The target was a polymerase beta nucleotidyltransferase domain-containing protein from Bacteroidota.

Target sequence: MSDKSEYGLLVEDLELIISILEKNDRIKEIVLFGSRAKGNYSDGSDIDLALKGDNLELRDLTNVKIDLDGLLIPNKIDLVIFNRITEKALIEHIQRVGIVLYKRV

Starting minibinder: PIDEEIEELERELEEEERKSIREKAFRYDPEDDGEVIEVDPEMERVQRRRRIRRLLRRLRLLLRRQEA

The predicted pose of the binder on its target:
């Protein structure tokens, strides 16, 4: 039917984002949250992704963020390490509305 | 000193992104289901995105030098 996902993003763009993130073997799960997960997004809305994995560190985010910045996707891609989130409201939001986009076997 | 510069830039990047995350936590607080007035103004959001992109590009250059 359409190449667009139900989250308002091209399937190809999502696949590019996931392919970059999976380069890091420590990233085991990618969870969409925020407005695109709630369904109240606009075209310009951020792409909010929570990362779960074994021993994820801040340096792990730096390398993948550099690669993501090289993409021709105009939206801001926000990455957070789920286990490092200290704000309870954000944790509960992700748990409530989060959509698993990728899970490594 | 290149390792120290990389660590400094990573700390700055974390600070900018923590500000963005804190704003999102306010936005998604279920006890605050009214209007989210403290969402960053459009100009501040643009400027934070510019700062983050600048930090990432500087980090990319330094990390490439480490590989050489």
């Amino acid at each position: 039917m359409s190449d667009k996902s139900e989250y308002g993003l091209l399937v190809e763009d999502l696949e590019l984002i996931i392919s970059i993130l999976e380069k890091n073997d420590r990233i085991k799960e990618i969870v969409l949250f925020g407005s695109r997960a709630k369904g109240n997004y606009s075209d310009g809305s951020d792409i909010d992704l929570a990362l779960k994995g074994d021993n994820l560190e801040l340096r792990d985010l730096t390398n993948v963020k550099i690669d993501l910045d090289g993409l021709l996707i105009p939206n801001k891609i926000d990455l957070v390490i789920f286990n490092r989130i200290t704000e309870k409201a954000l944790i509960e939001h992700i748990q409530r509305v989060g959509i698993v986009l990728y899970k490594r076997v | 000193p290149i390792d120290e510069e990389i660590e400094e830039l990573e700390r700055e990047l974390e600070e900018e992104e923590r500000k963005s995350i804190r704003e999102k936590a306010f936005r998604y607080d279920p006890e605050d289901d009214g209007e989210v007035i403290e969402v960053d103004p459009e100009m501040e959001r643009v400027q934070r995105r510019r700062r983050i992109r600048r930090l990432l590009r500087r980090l990319r250059l330094l990390l490439r030098r480490q590989e050489a």

All structures and binding outcomes here were computed predictions, not laboratory measurements.

## Mutant 1: Arg60 to Lys

Arg60, on the binder's second helix, rested against target Ile66. When Lys was introduced there, predicted binding improved, and this mutant became the running best. Lys60 kept both the positive charge and the contact with Ile66, so the contacts did not explain the gain.

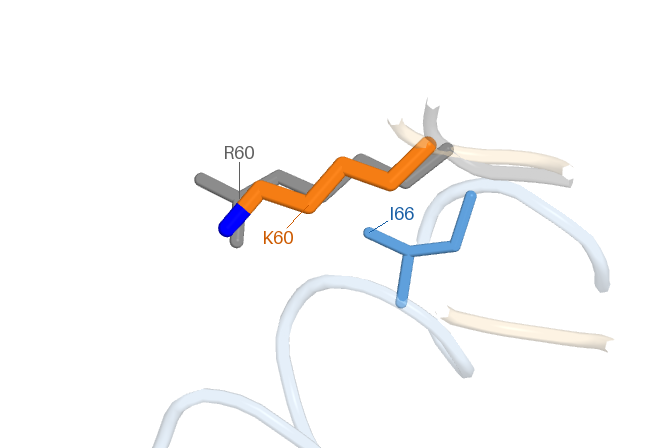
Arg60 to Lys beside target Ile66, with the old side chain gray, the new one orange and the target's residues blue. Only one of the repeated predictions is pictured each time, with dashes for its possible hydrogen bonds; the description keeps to bonds found in a majority of the models.

## Mutant 2: Arg49 to Lys, Leu63 to Glu

On binder helix 2, Arg49 lay against target Lys76, while Leu63 grazed target Thr62, Asn63 and Ile66. The predicted outcome was a greatly destabilized complex, and the pair was dropped. The binder could not be placed reliably, leaving no contacts to interpret and no way to apportion blame.

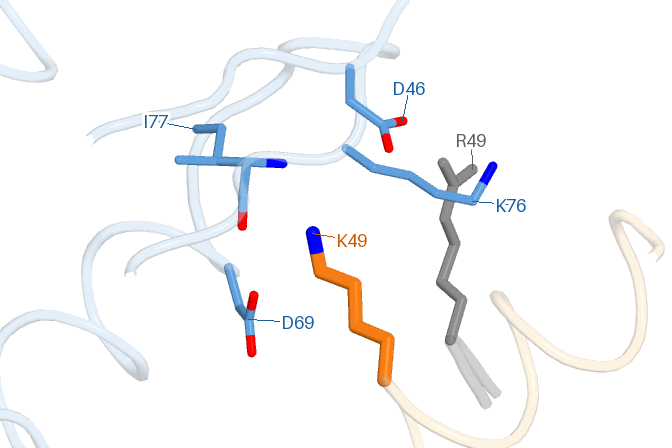
Arg49 to Lys, with target Asp46, Asp69, Lys76 and Ile77.

## Mutant 3: Leu13 to Tyr

Leu13, on binder helix 1, only brushed target Lys65. The computed verdict on Tyr was a large loss, and Leu stayed. No trustworthy binding arrangement emerged. A bulky ring may have fitted poorly at this margin of the interface, but there were no contacts to confirm it.

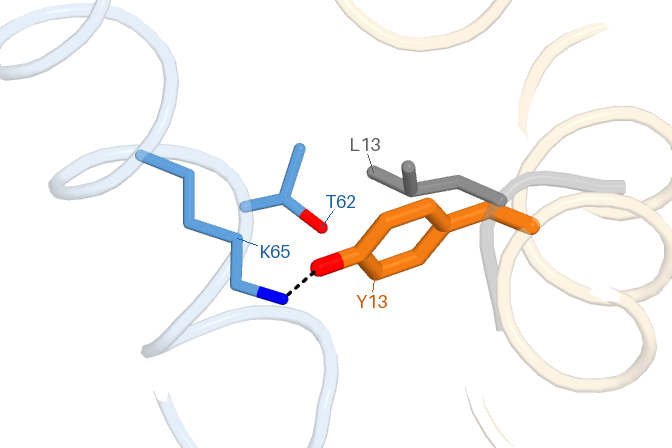
Leu13 to Tyr, with target Thr62 and Lys65.

## Mutant 4: Arg53 to Leu, Leu56 to Met

On binder helix 2, Arg53 formed a salt bridge with target Asp69, and Leu56 leaned on target Lys65 and Asp69. With both mutations in place, the target was predicted to be engaged better than by the running best, and both were carried forward.

Leu53 lay against target Ile66 and Asp69, and Met56 reached target Leu61 and Thr62. Binder Glu17 traded packing against target Lys65 for Leu58 and Arg84, forming a salt bridge with the latter. Binder Glu10 lost its packing against target Arg59 and its hydrogen bond to Thr62. Covering the nonpolar parts of this target helix probably outweighed the lost charge pair, though neither mutation was tested alone.

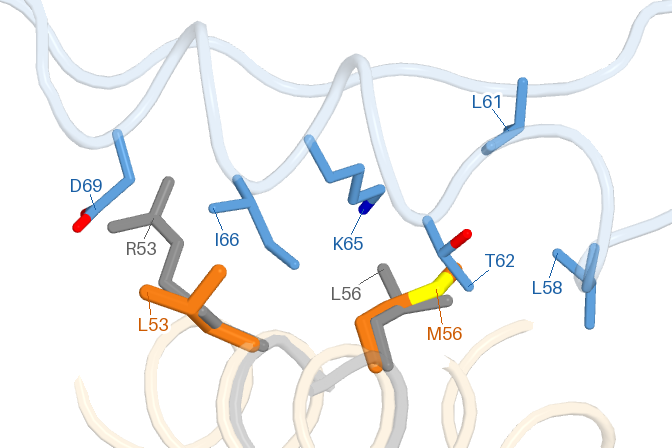
Arg53 to Leu and Leu56 to Met near target Leu61, Thr62, Lys65, Ile66 and Asp69, with the old binder overlaid on the new pose.

## Mutant 5: Glu14 to Trp, Tyr28 to Leu

On binder helix 1, Glu14 touched target Leu58 and paired with Arg84. Binder Tyr28 sat against target Phe33, Gly34 and His93 and hydrogen-bonded to Asp48. With these mutations, the binder's modelled grip was worse, and neither was kept.

Trp14 contacted Leu58 and Arg84 without a salt bridge, and Leu28 kept the tyrosine's packing partners without its hydrogen bond. Binder Glu17 also let go of target Arg84. The lost polar interactions plausibly contributed, at either site or both.

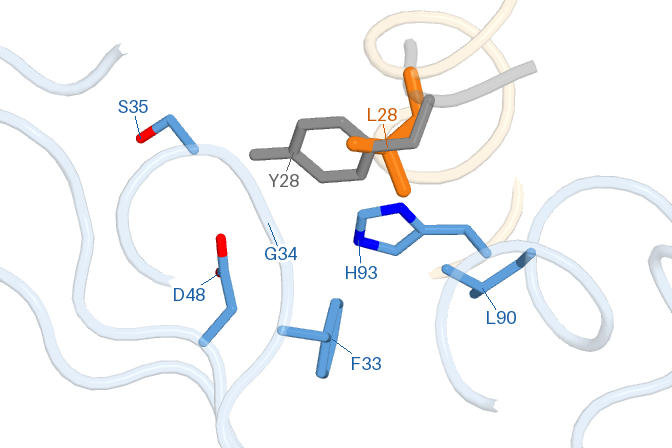
Tyr28 to Leu, with target Phe33, Gly34, Asp48 and His93.

## Mutant 6: Leu13 to Tyr, Glu14 to Asp

Binder Leu13 now skimmed target Leu58, beside Glu14 and its contacts with target Leu58 and Arg84. When the pair was introduced into the running best, predicted binding declined sharply, and it was discarded.

Tyr13 settled against Leu58, and Asp14 preserved the glutamate's contacts. However, binder Glu17 lost target Arg84, and binder Leu53 lost target Ile66. Since Tyr13 had also done badly alone, it was the likelier cause.

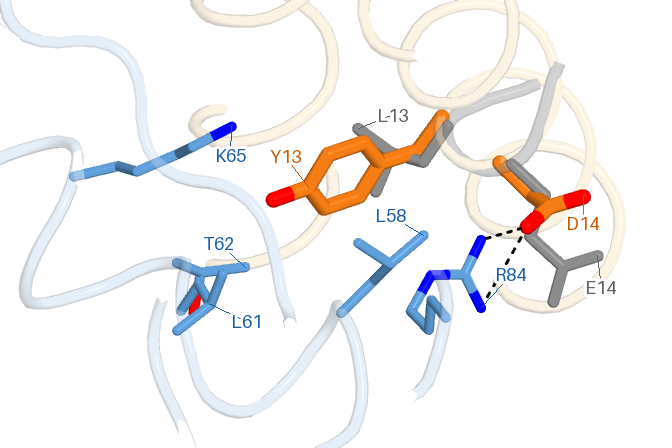
Leu13 to Tyr and Glu14 to Asp, with target Leu58, Leu61, Thr62, Lys65 and Arg84.

## Mutant 7: Arg22 to Ser, Asp29 to His

Arg22, on binder helix 1, scarcely reached target Glu87, and Asp29, in the following loop, touched target Ala89. The predicted outcome was an essentially unchanged complex, so the running best stood. Ser22 and His29 made much the same contacts as before, suggesting that neither original charge mattered greatly.

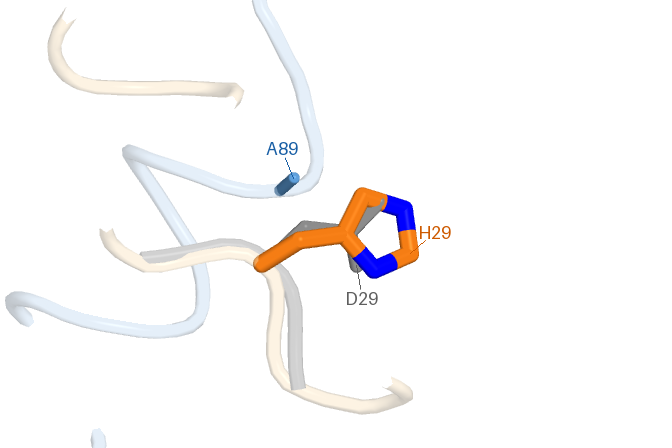
Asp29 to His beside target Ala89.

## Mutant 8: Tyr28 to Phe, Met56 to Leu

Binder Tyr28 hydrogen-bonded to target Asp48, and binder Met56 touched target Leu61 and Thr62. The computed verdict was a loss, and the pair was set aside.

Phe28 still met target Phe33, Gly34 and His93 but had no hydroxyl for Asp48. Leu56 touched target Thr62 and Lys65 but missed Leu61, perhaps lacking methionine's reach. Either missing interaction could have accounted for the result.

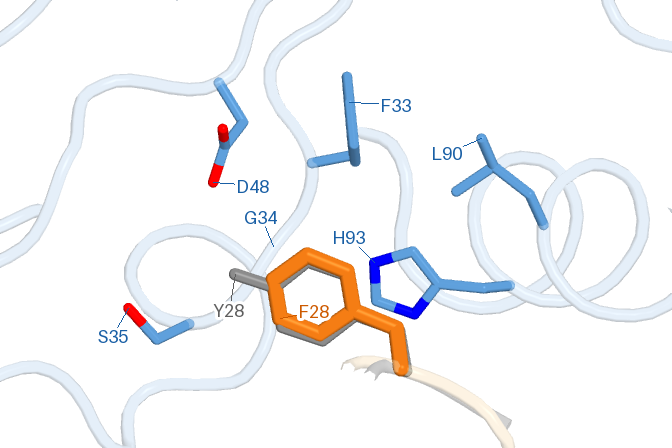
Tyr28 to Phe, with target Phe33, Gly34, Asp48 and His93.

## Mutant 9: Tyr28 to Phe, Asp29 to Ala

Binder Tyr28, bonded to target Asp48, was changed again, this time with Asp29, which lay against target Ala89. With both mutations in place, the target was predicted to be engaged about as well as by the running best, which was retained.

Phe28 again kept the packing without the hydrogen bond, and Ala29 hardly reached Ala89. The hydroxyl thus seemed dispensable, pointing to Met56 to Leu as the likelier problem in the previous mutant.

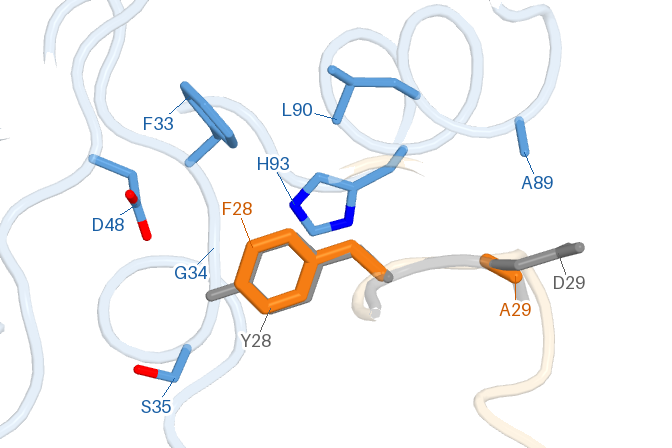
Tyr28 to Phe and Asp29 to Ala, with target Phe33, Gly34, Asp48, Ala89 and His93.

## Mutant 10: Ala25 to Tyr

Ala25, on binder helix 1, sat against target Glu87. With Tyr there, the binder's modelled grip was far worse, and Ala stayed.

Tyr25 reached target Phe33, Asp48 and Leu90 and hydrogen-bonded to Asp48. Meanwhile, binder Glu17 lost target Arg84, and binder Ile21 moved from target Ile85 to Val80. The ring may have crowded a patch already served by binder Lys24 and Tyr28, disturbing the helix despite the new contacts.

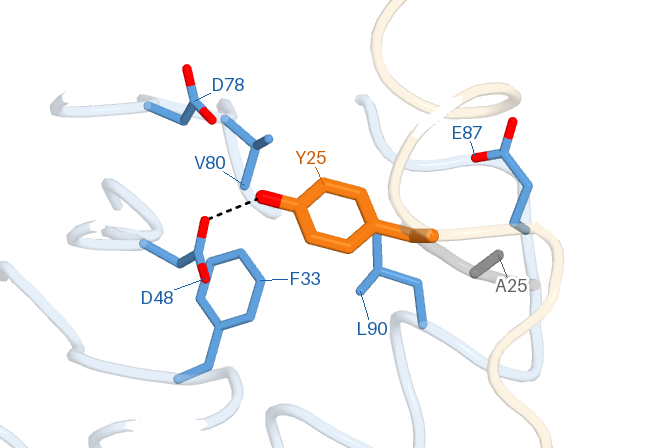
Ala25 to Tyr, with target Phe33, Asp48, Glu87 and Leu90.

## Mutant 11: Ala25 to Met, Tyr28 to Asn

Binder Ala25 touched target Glu87, while the Tyr28 ring covered target Phe33, Gly34 and His93. When these mutations entered the running best, predicted binding fell steeply, and both were rejected.

The binder shifted on the target. Met25 met His93, Asn28 found no lasting partner, and binder Glu17 lost target Leu58 and Arg84. Added bulk at 25, the missing ring at 28, or both probably unseated helix 1.

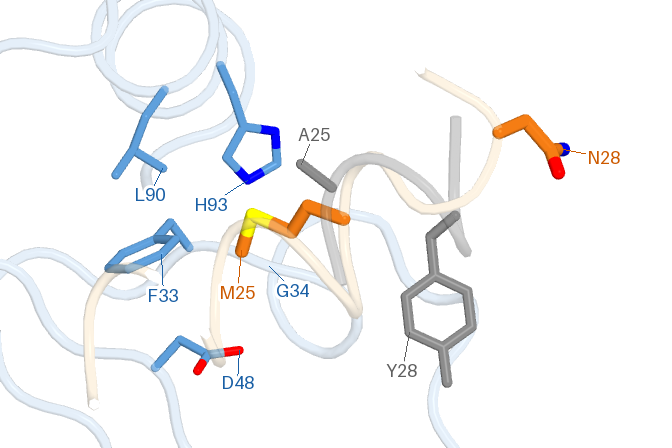
Ala25 to Met and Tyr28 to Asn near target Phe33, Gly34, Asp48, Leu90 and His93, with the old binder overlaid on the new pose.

## Mutant 12: Glu10 to Ala, Lys24 to Met

On binder helix 1, Glu10 paired with target Arg59. Binder Lys24 lay across target Phe33, Asp78, Val80 and Leu90, forming salt bridges with Asp48 and Asp78. The predicted outcome was a less stable complex, and the running best stood.

Met24 preserved the packing but could not pair with the aspartates, and Ala10 only grazed Arg59. Lost charge pairing was a likely cause, though the two sites were not separated.

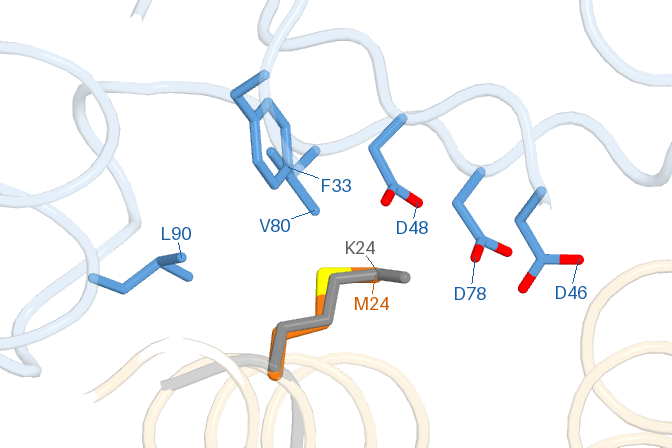
Lys24 to Met, with target Phe33, Asp48, Asp78, Val80 and Leu90.

## Mutant 13: Ala25 to Glu

Binder Ala25, next to target Glu87, was given an acidic side chain. The computed verdict was neutral, and Ala was kept. Glu25 touched target Glu87, Ala89 and Leu90. Unlike tyrosine, it stayed by Glu87 without reaching target Phe33, which may explain why its extra size was tolerated.

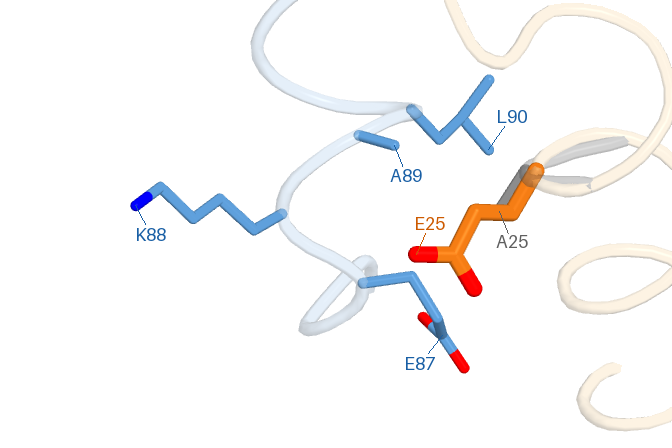
Ala25 to Glu, with target Glu87, Lys88, Ala89 and Leu90.

## Mutant 14: Glu14 to Met, Lys24 to Val

Binder Glu14 paired with target Arg84, and binder Lys24 with target Asp48 and Asp78. With both replaced, predicted engagement was far worse than for the running best, and neither mutation was kept.

Met14 retained only target Leu58. Val24 touched target Phe33 and Leu90 but no longer Asp78 or Val80. New salt bridges from binder Arg27 to target Asp46 and Asp48 evidently did not compensate. Valine's short reach and weak helix preference may have compounded the loss of both charges.

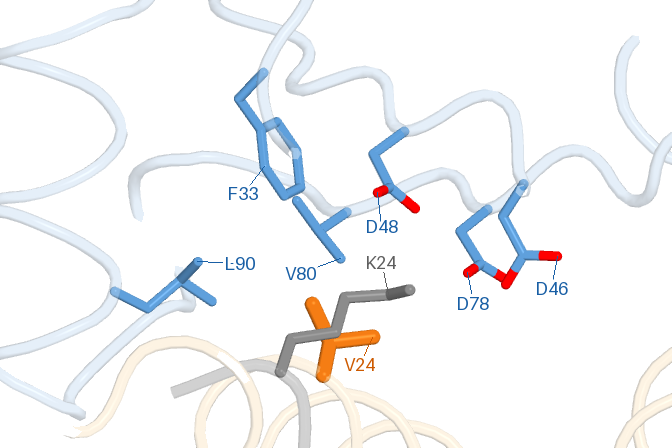
Lys24 to Val, with target Phe33, Asp46, Asp48, Asp78, Val80 and Leu90.

## Mutant 15: Glu17 to Asp, Leu53 to Tyr

Glu17, on binder helix 1, touched target Leu58 and paired with Arg84, while binder Leu53 rested on target Ile66 and Asp69. With these mutations, the modelled grip was about the same, and the running best remained.

Asp17 kept Leu58 and the salt bridge, and Tyr53 kept both of leucine's neighbours, although binder Arg57 lost its bridge to Asp69. The replacements apparently did similar jobs to the originals.

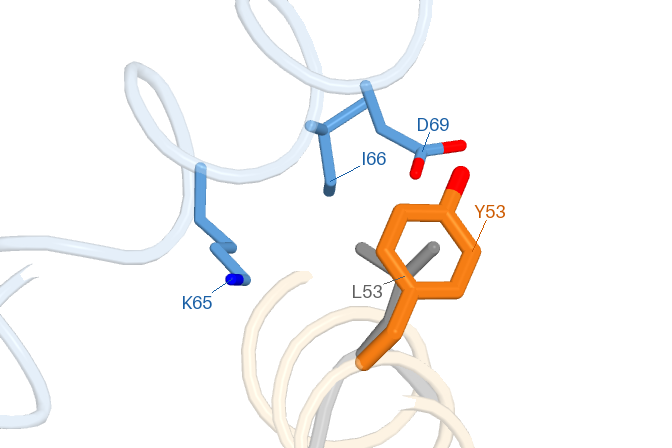
Leu53 to Tyr, with target Lys65, Ile66 and Asp69.

## Mutant 16: Asp29 to Val, Met56 to Ser

Binder Asp29 touched target Ala89, and binder Met56 spanned target Leu61 and Thr62. When both mutations were introduced, predicted binding declined, and they were dropped.

Val29 still met Ala89, but Ser56 reached only Thr62. Position 29 had seemed tolerant, so the likelier cost was losing Leu61, as had happened with leucine at 56.

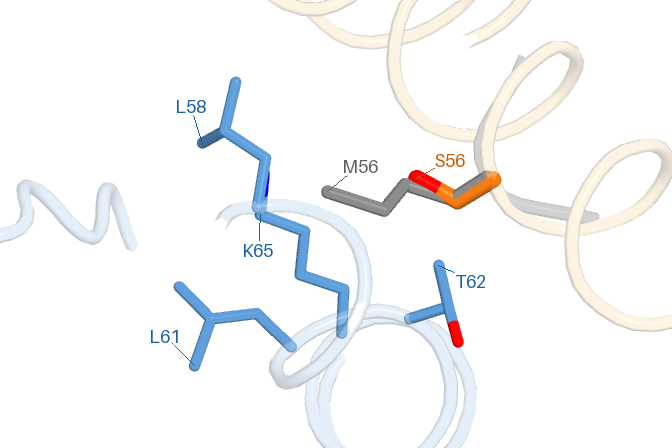
Met56 to Ser, with target Leu58, Leu61, Thr62 and Lys65.

## Mutant 17: Glu14 to Thr, Glu17 to His

Binder Glu14 and Glu17 each touched target Leu58 and formed a salt bridge with Arg84. The predicted outcome was a more stable complex, and this mutant became the running best.

Thr14 hydrogen-bonded to Arg84. His17 nestled against target Leu58, Val80 and Arg84 and hydrogen-bonded to the backbone of Ile81, while binder Ile21 gained contact with Val80 and Arg84. Closer packing and hydrogen bonds probably more than replaced the salt bridges, though the credit belonged to the pair.

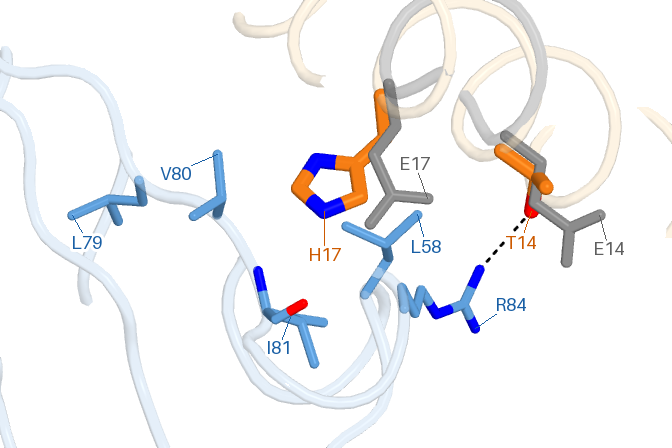
Glu14 to Thr and Glu17 to His, with target Leu58, Val80, Ile81 and Arg84.

## Mutant 18: Lys24 to Met, Val46 to Glu

Binder Lys24 still paired with target Asp48 and Asp78, whereas Val46, on helix 2, had no consistent target contact. With both mutations in place, predicted engagement roughly matched the running best, and they were not adopted.

Met24 lost the salt bridges but still covered target Phe33, Asp78, Val80 and Leu90, and Glu46 paired with target Lys76. Either that new bridge offset a loss, or length mattered more than charge at 24.

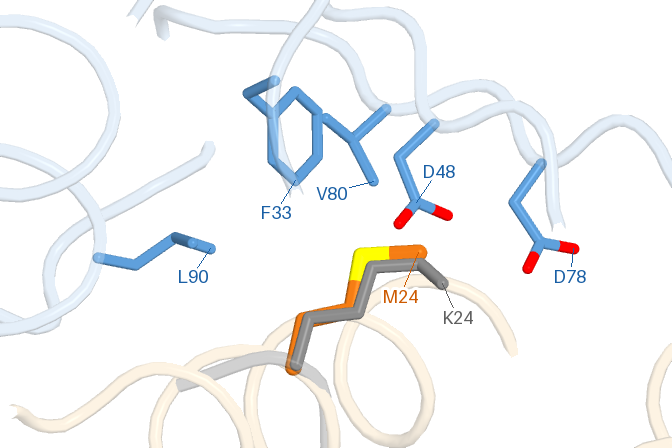
Lys24 to Met, with target Phe33, Asp48, Asp78, Val80 and Leu90.

## The overall best

Mutant 17 was the overall best, with a confidently modelled interface and far better predicted binding than the start. It carried Glu14 to Thr, Glu17 to His, Arg53 to Leu, Leu56 to Met and Arg60 to Lys.

Final sequence: PIDEEIEELERELTEEHRKSIREKAFRYDPEDDGEVIEVDPEMERVQRRRRILRLMRRLKLLLRRQEA

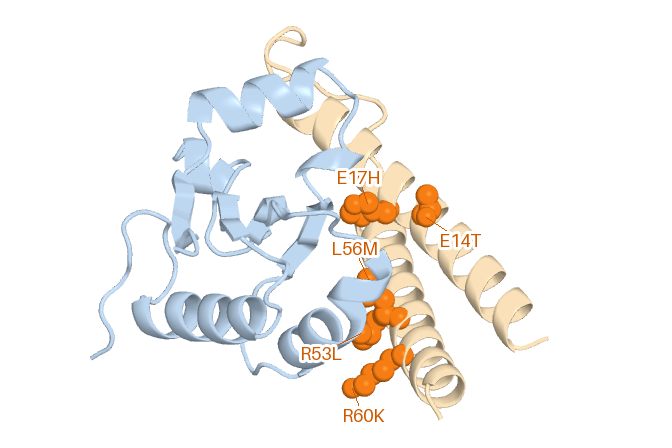
The whole final complex, with the target pale blue, the binder pale orange and side chains that differ from the start as orange spheres.

## What this target wanted

On binder helix 1, the predictions favored Thr14 together with His17, offering hydrogen bonds and ring packing around target Leu58, Val80, Ile81 and Arg84. They favored a long side chain at binder position 24, with lysine also pairing with target Asp48 and Asp78, and an aromatic ring at 28 against target Phe33, Gly34 and His93.

On binder helix 2, they favored Leu53 against target Ile66, Met56 reaching target Leu61, and Lys over Arg at 60. Binder positions 22 and 29 appeared permissive.

The predictions disfavored tyrosine at binder positions 13 and 25. On the less certain evidence of paired mutations, they also argued against shortening 24 or 56, removing the ring at 28, neutralizing Glu10 and Lys24 together, and combining Lys49 with Glu63.